Researcher: An isoleucine on one of the target's strands sits amid a cluster of the binder's aliphatic side chains. The target is the FAD-binding FR-type domain-containing protein from Tannerella, possibly just one domain of it, and the binder is a nanobody, numbered sequentially along its chain.

Target sequence: MKEIRLNQVREREWISESFAPEKAAITLRVEFEAQTPGNSLVVERSITGTDWVVAAIVAGYGSDARTQEFGVDGITRGQQLRLVAGAPAKGMYIE

Starting nanobody: QVQLQESGGGLVQAGSSLRLACAATGSFDGINFGGWYRQAPGKQRGMVAIIANADRMLYADSVKGRFTISRDNAKNTVYLQMNSLKPEDTATYYCHALIMVPEDGGDQYGNYWGQGTQVTVSS

The predicted pose of the binder on its target:
Amino acid sequence: MKEIRLNQVREREWISESFAPEKAAITLRVEFEAQTPGNSLVVERSITGTDWVVAAIVAGYGSDARTQEFGVDGITRGQQLRLVAGAPAKGMYIE
Amino acid sequence: QVQLQESGGGLVQAGSSLRLACAATGSFDGINFGGWYRQAPGKQRGMVAIIANADRMLYADSVKGRFTISRDNAKNTVYLQMNSLKPEDTATYYCHALIMVPEDGGDQYGNYWGQGTQVTVSS
Repeated sequence: MKEIRLNQVREREWISESFAPEKAAITLRVEFEAQTPGNSLVVERSITGTDWVVAAIVAGYGSDARTQEFGVDGITRGQQLRLVAGAPAKGMYIE
Repeated sequence: QVQLQESGGGLVQAGSSLRLACAATGSFDGINFGGWYRQAPGKQRGMVAIIANADRMLYADSVKGRFTISRDNAKNTVYLQMNSLKPEDTATYYCHALIMVPEDGGDQYGNYWGQGTQVTVSS
């Protein structure tokens, strides 16, 4: 289990440090500090570490769920991932 | 009574453009638009475009470069600009949003879908 810290970079934008899984699929778990109605979790990928594209959006966080678990697959060798949230959150993943 | 109302569908020839709109109407305390989905007969409903926090957008591969999602928060409306339409884009298009309504406790978002608008693209 590897921890992912998200840091605030702008109002309503928290971005994690990048991470590079060794396997083509991971299980992600994200915990928001409070109920975050309407916020989505965005997974971005990059080969360059500077040019990021959206890989997945986990939409529809219900008001009674601070915690989401989901799979991310299609990870190719050399890709870096990062998390983007609209509210304070922390993450973790396993391979 | 809160509703999502799609509009802008129609019958067009291949290569044409259409602009879909989805407006939230009625009484609600908050809304977060999820995006646009489509369903052709005999197929499952599939994602077309999602708009998320911090201006992140995700498109299905089949529509990248041709479709653009946008929103106007003042009008509680999300749009899908569809350019270079192809016969394979023929489907019923649905919008999705999370909406917080007073009748549901007023402090939680529920999932809402529009009734759909038909887009038919002839060759």

How do they meet?

Modeller: The structures and binding changes here all come from computation, with nothing measured. That isoleucine is the target's Ile57, and the binder's CDR2 meets it with Ile50, Ala52 and Leu58. The binder's Arg56 lies over neighbouring strands, while CDR3 reaches target loops at Pro37 and Gly60. Each variant is made from the best design so far, the incumbent, and compared with it.

Researcher: What happens on changing the binder's arginine 56 to alanine?

Modeller: It is predicted to weaken binding sharply. Arg56 forms salt bridges with the target's Glu13 and Glu44 and rests against Val42, Val54 and Val84, though the target's Arg82 puts a like charge nearby. Alanine has neither the charge nor the reach, which probably explains why the variant has no reliable placement.

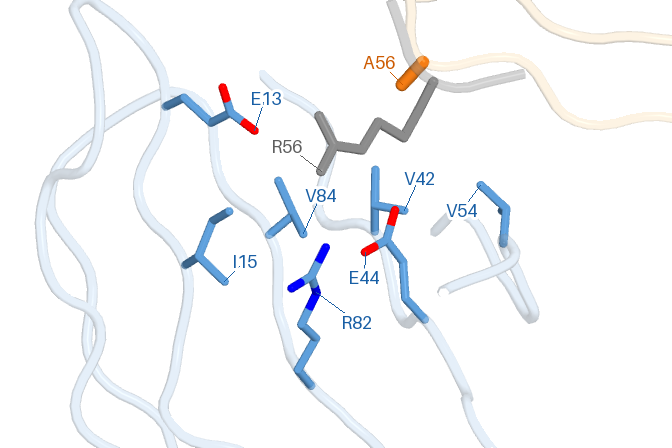
Arginine 56 to alanine, overlaid on the earlier pose near the target's Glu13, Val42 and Glu44, with the old side chain gray, the new one orange and target residues blue. In every panel, a dashed line is a polar contact in that particular model; only those that persist from model to model count as bonds in the text.

Researcher: And methionine 100 to tyrosine, in CDR3?

Modeller: That is predicted to be about neutral. Either side chain lies against the target's Pro37. Elsewhere the binder's Phe33 gains contact with Ile57, while its Leu98 leaves Gly60. These shifts may offset one another, and the starting design remains the incumbent.

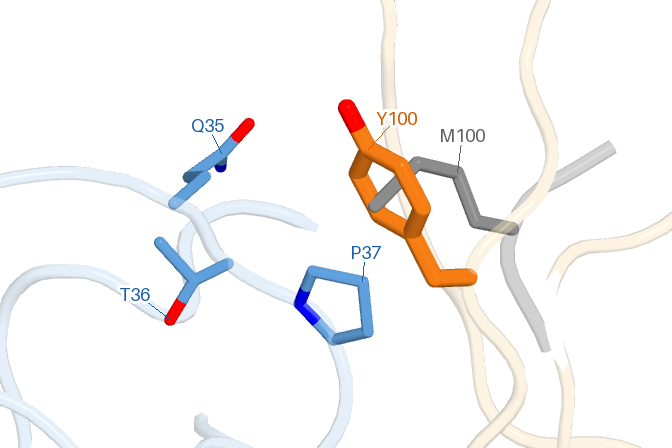
Methionine 100 to tyrosine beside the target's Gln35, Thr36 and Pro37, with the old binder overlaid on the new pose.

Researcher: What about leucine 58 to isoleucine, in CDR2?

Modeller: Predicted affinity is far lower. Leu58 nestles against the target's Val54 and Ile57, whereas the variant finds no dependable pose. Isoleucine is just as hydrophobic but branches closer to the backbone, so shape seems to matter here.

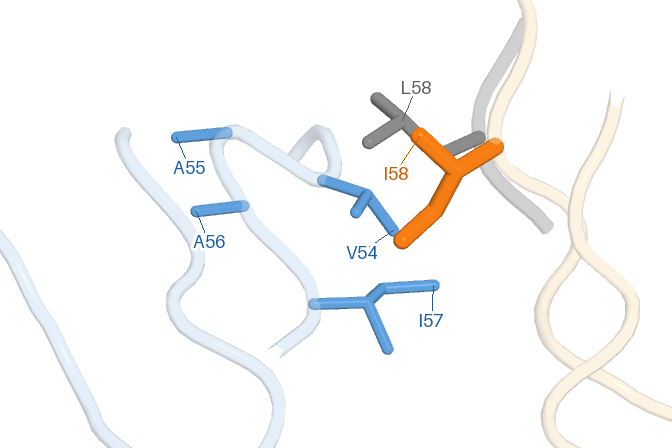
Leucine 58 to isoleucine, overlaid on the earlier pose by the target's Val54 and Ile57.

Researcher: How does leucine 58 to arginine fare?

Modeller: It is predicted to be strongly deleterious. Leucine's packing on Val54 and Ile57 gives way to an uncertain complex. A long, charged side chain is plausibly a poor match for this nonpolar patch of the target.

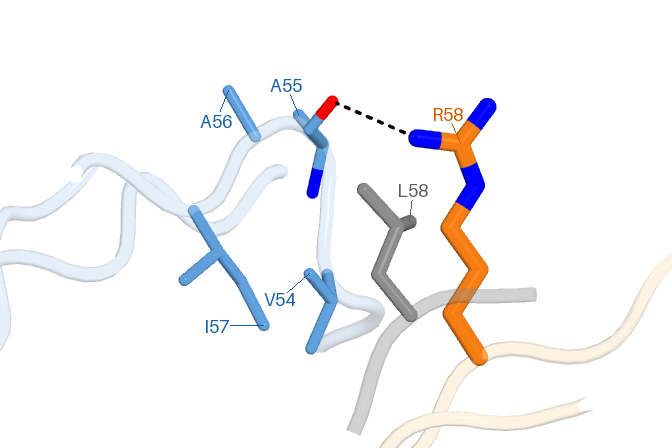
Leucine 58 to arginine near the target's Val54 and Ile57.

Researcher: Take arginine 56 to phenylalanine.

Modeller: Binding is predicted to weaken greatly, and no convincing pose emerges. A phenyl ring could in principle cover the target's valines, but it cannot pair with Glu13 or Glu44. Hydrophobic bulk appears to be no substitute for arginine's charged tip.

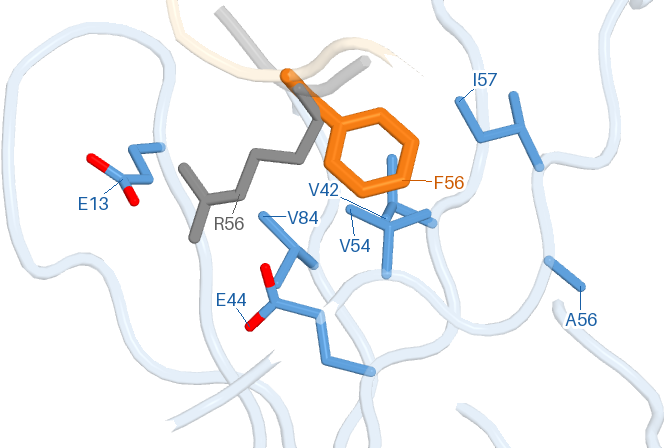
Arginine 56 to phenylalanine, overlaid on the earlier pose near the target's Glu13, Val42, Glu44 and Val84.

Researcher: What about arginine 56 to tyrosine together with glutamine 108 to tyrosine?

Modeller: The pair is predicted to be highly deleterious. The binder's Gln108, in CDR3, only grazes the target's Ser63, while Arg56 holds the salt bridges. Losing those is the likelier cause, but the variant has no trustworthy pose and the two effects cannot be separated.

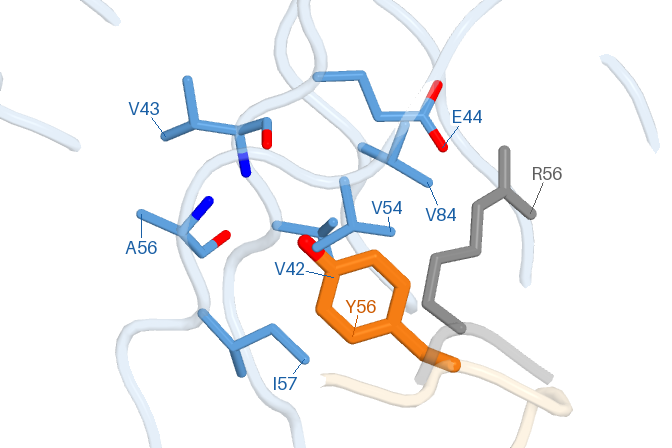
Arginine 56 to tyrosine, overlaid on the earlier pose by the target's Val42, Glu44 and Val54.

Researcher: And arginine 56 to phenylalanine with leucine 98 to histidine?

Modeller: Predicted affinity falls a long way. The binder's Leu98 ordinarily lies on the target's Gly60, but this variant cannot be placed with confidence. Phe56 is already damaging alone, so all we learn about histidine is that it offers no rescue.

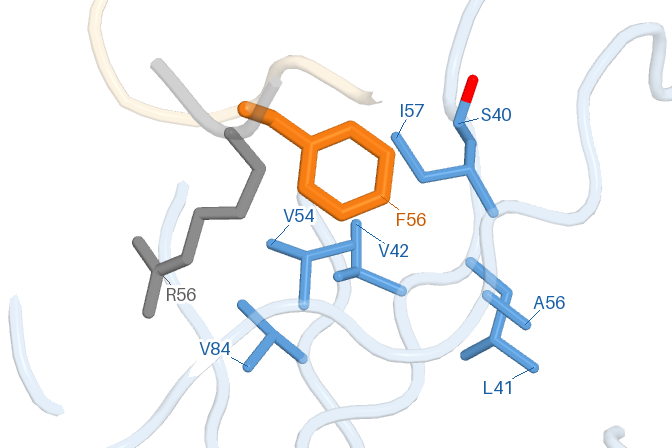
Arginine 56 to phenylalanine, overlaid on the earlier pose near the target's Val42, Val54 and Val84.

Researcher: What comes of asparagine 53 to histidine plus leucine 58 to tryptophan?

Modeller: Together they are predicted to weaken binding severely. In the incumbent, Asn53 sits against the target's Gly86 and Leu58 against Val54 and Ile57. Both replacements bring in rings, which may crowd the surface. With no settled pose, neither can be singled out.

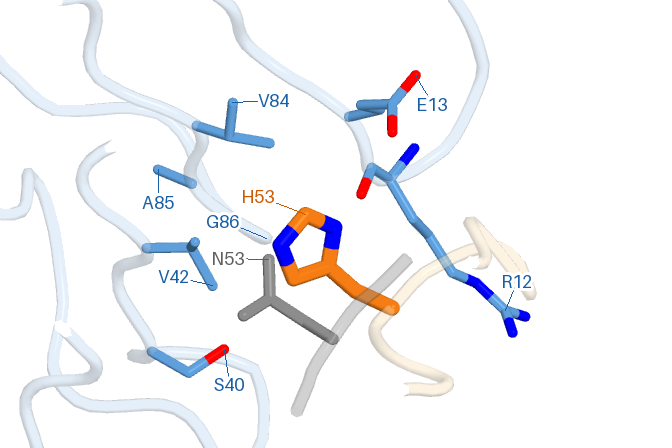
Asparagine 53 to histidine near the target's Arg12, Glu13 and Gly86.

Researcher: How about arginine 56 to tyrosine with leucine 98 to arginine?

Modeller: Predicted affinity is much lower, and the binding mode is unresolved. The mutations remove the charge facing Glu13 and Glu44 and add one where leucine meets Gly60. Preserving the binder's net charge is apparently not enough, although each mutation's share is unknown.

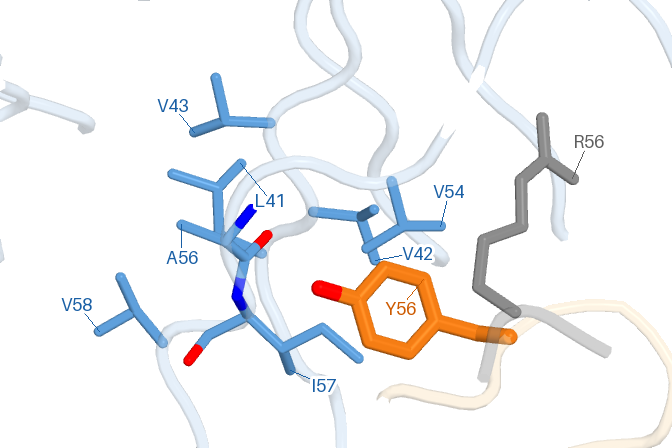
Arginine 56 to tyrosine, overlaid on the earlier pose beside the target's Val42, Val54 and Ile57.

Researcher: And isoleucine 50 to leucine with leucine 58 to valine?

Modeller: This combination is predicted to be very deleterious. Both original side chains press on the target's Ile57, and Leu58 also reaches Val54. The replacements keep the nonpolar character but alter branching or length, and no firm pose results. That suggests a close fit, without showing which mutation disturbs it.

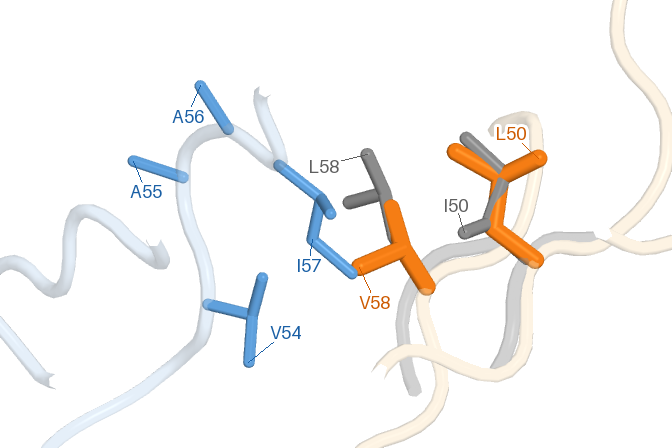
Leucine 58 to valine and isoleucine 50 to leucine, overlaid on the earlier pose by the target's Val54 and Ile57.

Researcher: What does isoleucine 50 to threonine do?

Modeller: It is predicted to weaken binding, though less drastically. Threonine keeps the branch near the backbone but is shorter and carries a hydroxyl, so it probably covers the target's Ile57 less well. Its placement is uncertain, and the starting design stays the incumbent.

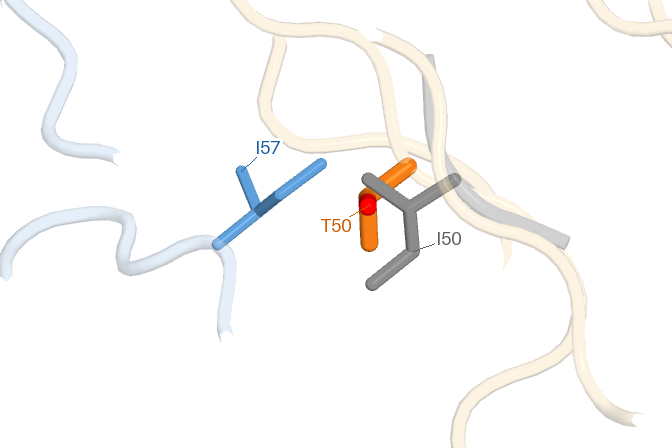
Isoleucine 50 to threonine beside the target's Ile57.

Researcher: And alanine 54 to serine, in CDR2?

Modeller: That is predicted to strengthen binding. Ala54 rests on the target's Glu13, whereas Ser54 lightly brushes Arg12, Val42, Val84, Ala85 and Gly86. A small polar group may suit this partly polar spot, but such faint contacts do not really explain the gain. This variant becomes the incumbent.

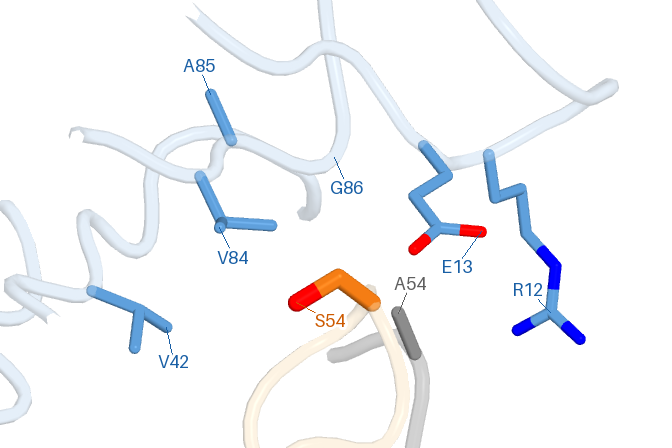
Alanine 54 to serine among the target's Arg12, Glu13, Val84 and Gly86.

Researcher: With Ser54 in place, what about arginine 56 to glycine?

Modeller: Predicted affinity drops steeply. In this incumbent Arg56 still pairs with Glu13 and Glu44, and lies along Glu44 as well as the valines. Glycine removes the whole side chain and may loosen the loop too. No credible pose remains.

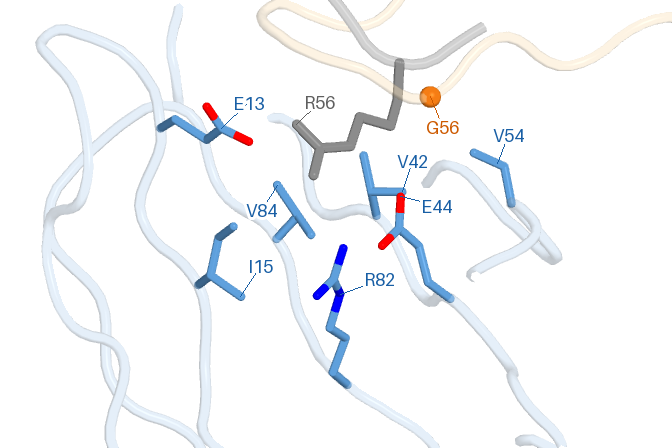
Arginine 56 to glycine, overlaid on the earlier pose near the target's Glu13, Val42, Glu44 and Arg82.

Researcher: How does isoleucine 50 to tyrosine turn out?

Modeller: It is predicted to be strongly deleterious. Isoleucine's contact with the target's Ile57 is replaced by no well-defined arrangement. Taken with the threonine result, this suggests the position prefers a medium-sized, wholly nonpolar side chain.

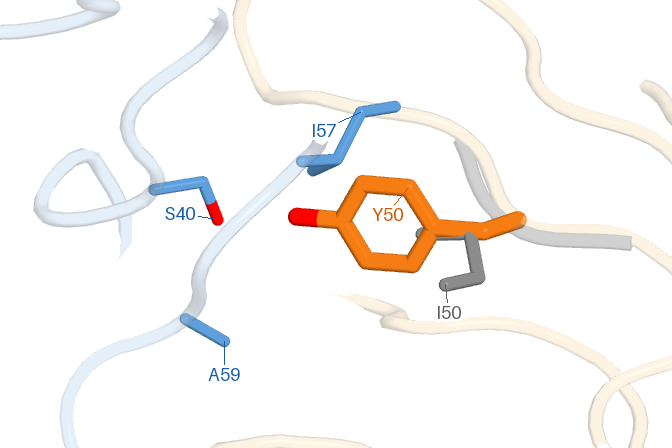
Isoleucine 50 to tyrosine near the target's Ser40, Ile57 and Ala59.

Researcher: What about methionine 57 to phenylalanine, in the binder's CDR2?

Modeller: Binding is predicted to weaken markedly. The binder's Met57 only skims the target's Val54 and Ile57, so lost contact hardly accounts for it. A rigid ring might disturb the neighbouring Arg56 and Leu58, but there is no reliable pose to support that idea.

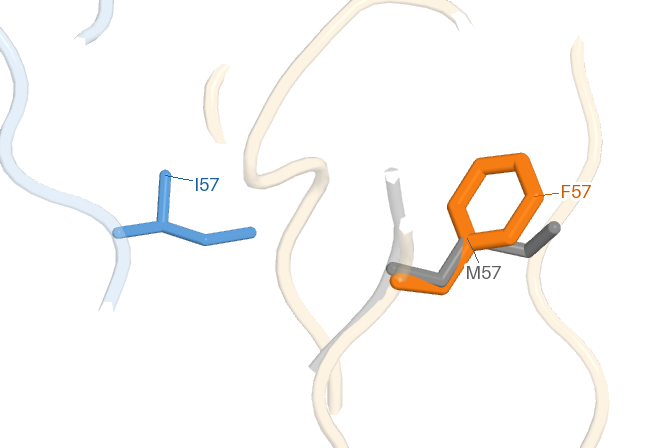
The binder's methionine 57 to phenylalanine near the target's Ile57.

Researcher: And asparagine 32 to lysine, in CDR1?

Modeller: Predicted affinity is far lower. The binder's Asn32 lies against the target's Pro37 and hydrogen bonds to its backbone and to Ser40. Lysine is longer and can only donate hydrogen bonds, so it probably cannot reproduce the short amide's geometry. The variant has no clear placement.

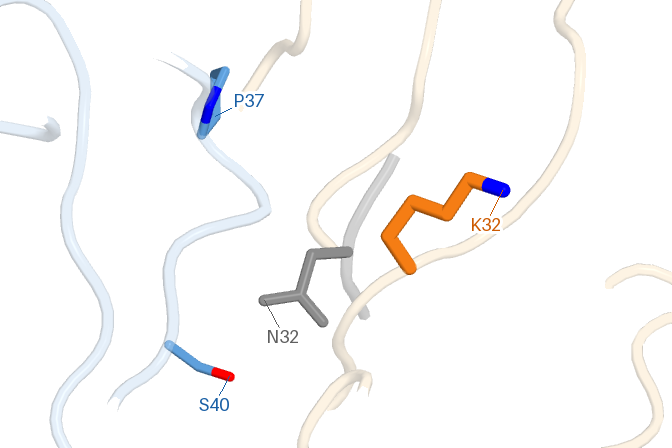
Asparagine 32 to lysine by the target's Pro37 and Ser40.

Researcher: What happens with methionine 57 to alanine?

Modeller: The mutation is predicted to be beneficial. Like methionine, alanine makes only glancing contact with the target's Val54 and Ile57, and elsewhere the binder's Leu98 loses its contact with Gly60. The contacts leave the gain unexplained, although the contrast with phenylalanine suggests that less bulk helps CDR2 settle. The new incumbent carries Ser54 and Ala57.

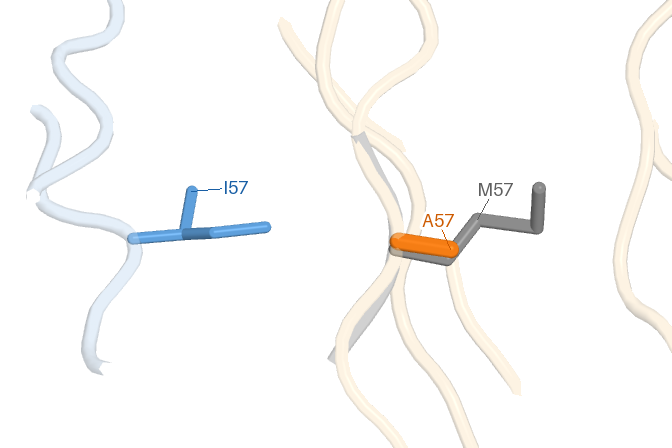
The binder's methionine 57 to alanine near the target's Ile57.

Researcher: How about methionine 100 to tyrosine together with glycine 110 to alanine?

Modeller: The pair is predicted to strengthen binding, and both mutations are kept. In the incumbent, Met100 lies along the target's Gln35, Thr36 and Pro37. Tyr100 retains that packing and adds a hydrogen bond to the Gln35 backbone. Position 110 makes no persistent target contact as either residue.

Other CDR3 contacts shift too. The binder's Asp107 comes to rest on Gly62, and its Gln108 hydrogen bonds to Gln35 and, backbone to backbone, to Gly62, while its Tyr109 leaves Pro37. Alanine may stiffen the loop in a useful shape. Tyr100 alone is about neutral in the starting design, but the background has changed, so neither mutation can take sole credit.

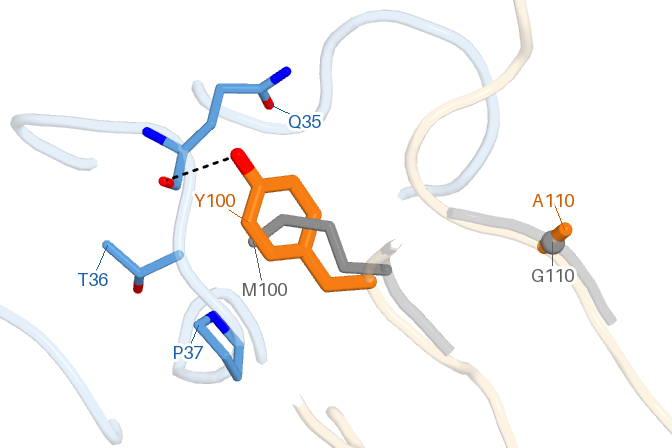
Methionine 100 to tyrosine and glycine 110 to alanine, with the target's Gln35, Thr36 and Pro37.

Researcher: On that incumbent, what does arginine 56 to tyrosine do?

Modeller: It is predicted to weaken binding greatly, so the incumbent stands. Arg56 still bridges to Glu13 and Glu44 over the valines, while the tyrosine variant has no dependable pose. Tyrosine is now isolated from other mutations, and its neutral hydroxyl seems unable to replace the positive charge.

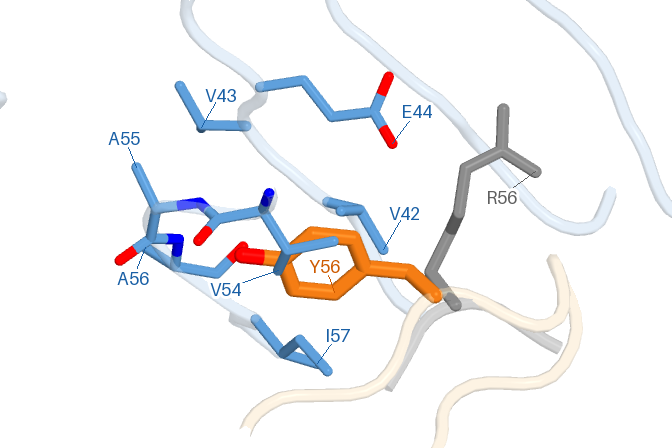
Arginine 56 to tyrosine, overlaid on the earlier pose by the target's Val42, Glu44 and Val54.

Researcher: Which design comes out best overall?

Modeller: The one combining alanine 54 to serine, methionine 57 to alanine, methionine 100 to tyrosine and glycine 110 to alanine. Its predicted affinity is far higher than the starting design's, although confidence in the modelled interface is only moderate.

Final nanobody: QVQLQESGGGLVQAGSSLRLACAATGSFDGINFGGWYRQAPGKQRGMVAIIANSDRALYADSVKGRFTISRDNAKNTVYLQMNSLKPEDTATYYCHALIYVPEDGGDQYANYWGQGTQVTVSS

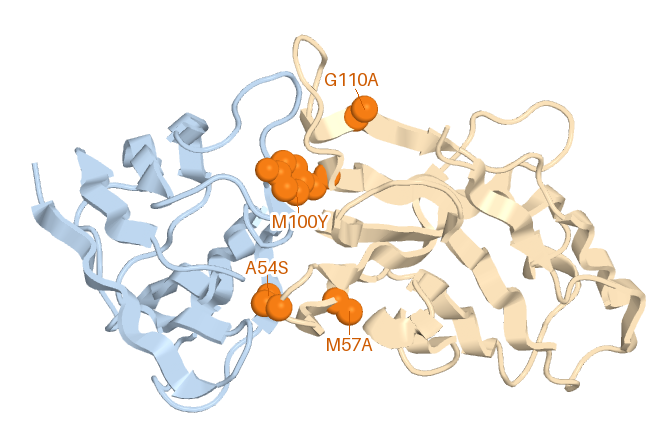
The whole final complex, with the target pale blue, the binder pale orange and side chains that differ from the start as orange spheres.

Researcher: So what does this target want from a binder?

Modeller: Above all, the predictions favor arginine at binder position 56, reaching across the target's valines to Glu13 and Glu44. Beside it they favor closely fitted aliphatic side chains, with the binder's Ile50 and Ala52 on Ile57 and its Leu58 on Val54. Small residues are preferred at binder positions 54 and 57, namely serine and alanine.

The target's loops call for hydrogen bonding as well as packing. In the final model the binder's Asn32 bonds to the backbone of Pro37 and Asn39, while its Asn53 hydrogen bonds to Arg12 and its Asp55 forms a salt bridge with that same arginine. In CDR3, the predictions favor Tyr100 along Gln35 to Pro37, in company with Ala110. The binder's Gln108 and Tyr109 bond to the Gly62 backbone, and Tyr109 also spans Gln35, Thr36, Asn39, Tyr61 and Ala65.

The changes to avoid, on these predictions, are small or aromatic replacements for Arg56, reshaping or charging Leu58, threonine or tyrosine at binder position 50, phenylalanine at 57 and lysine at 32.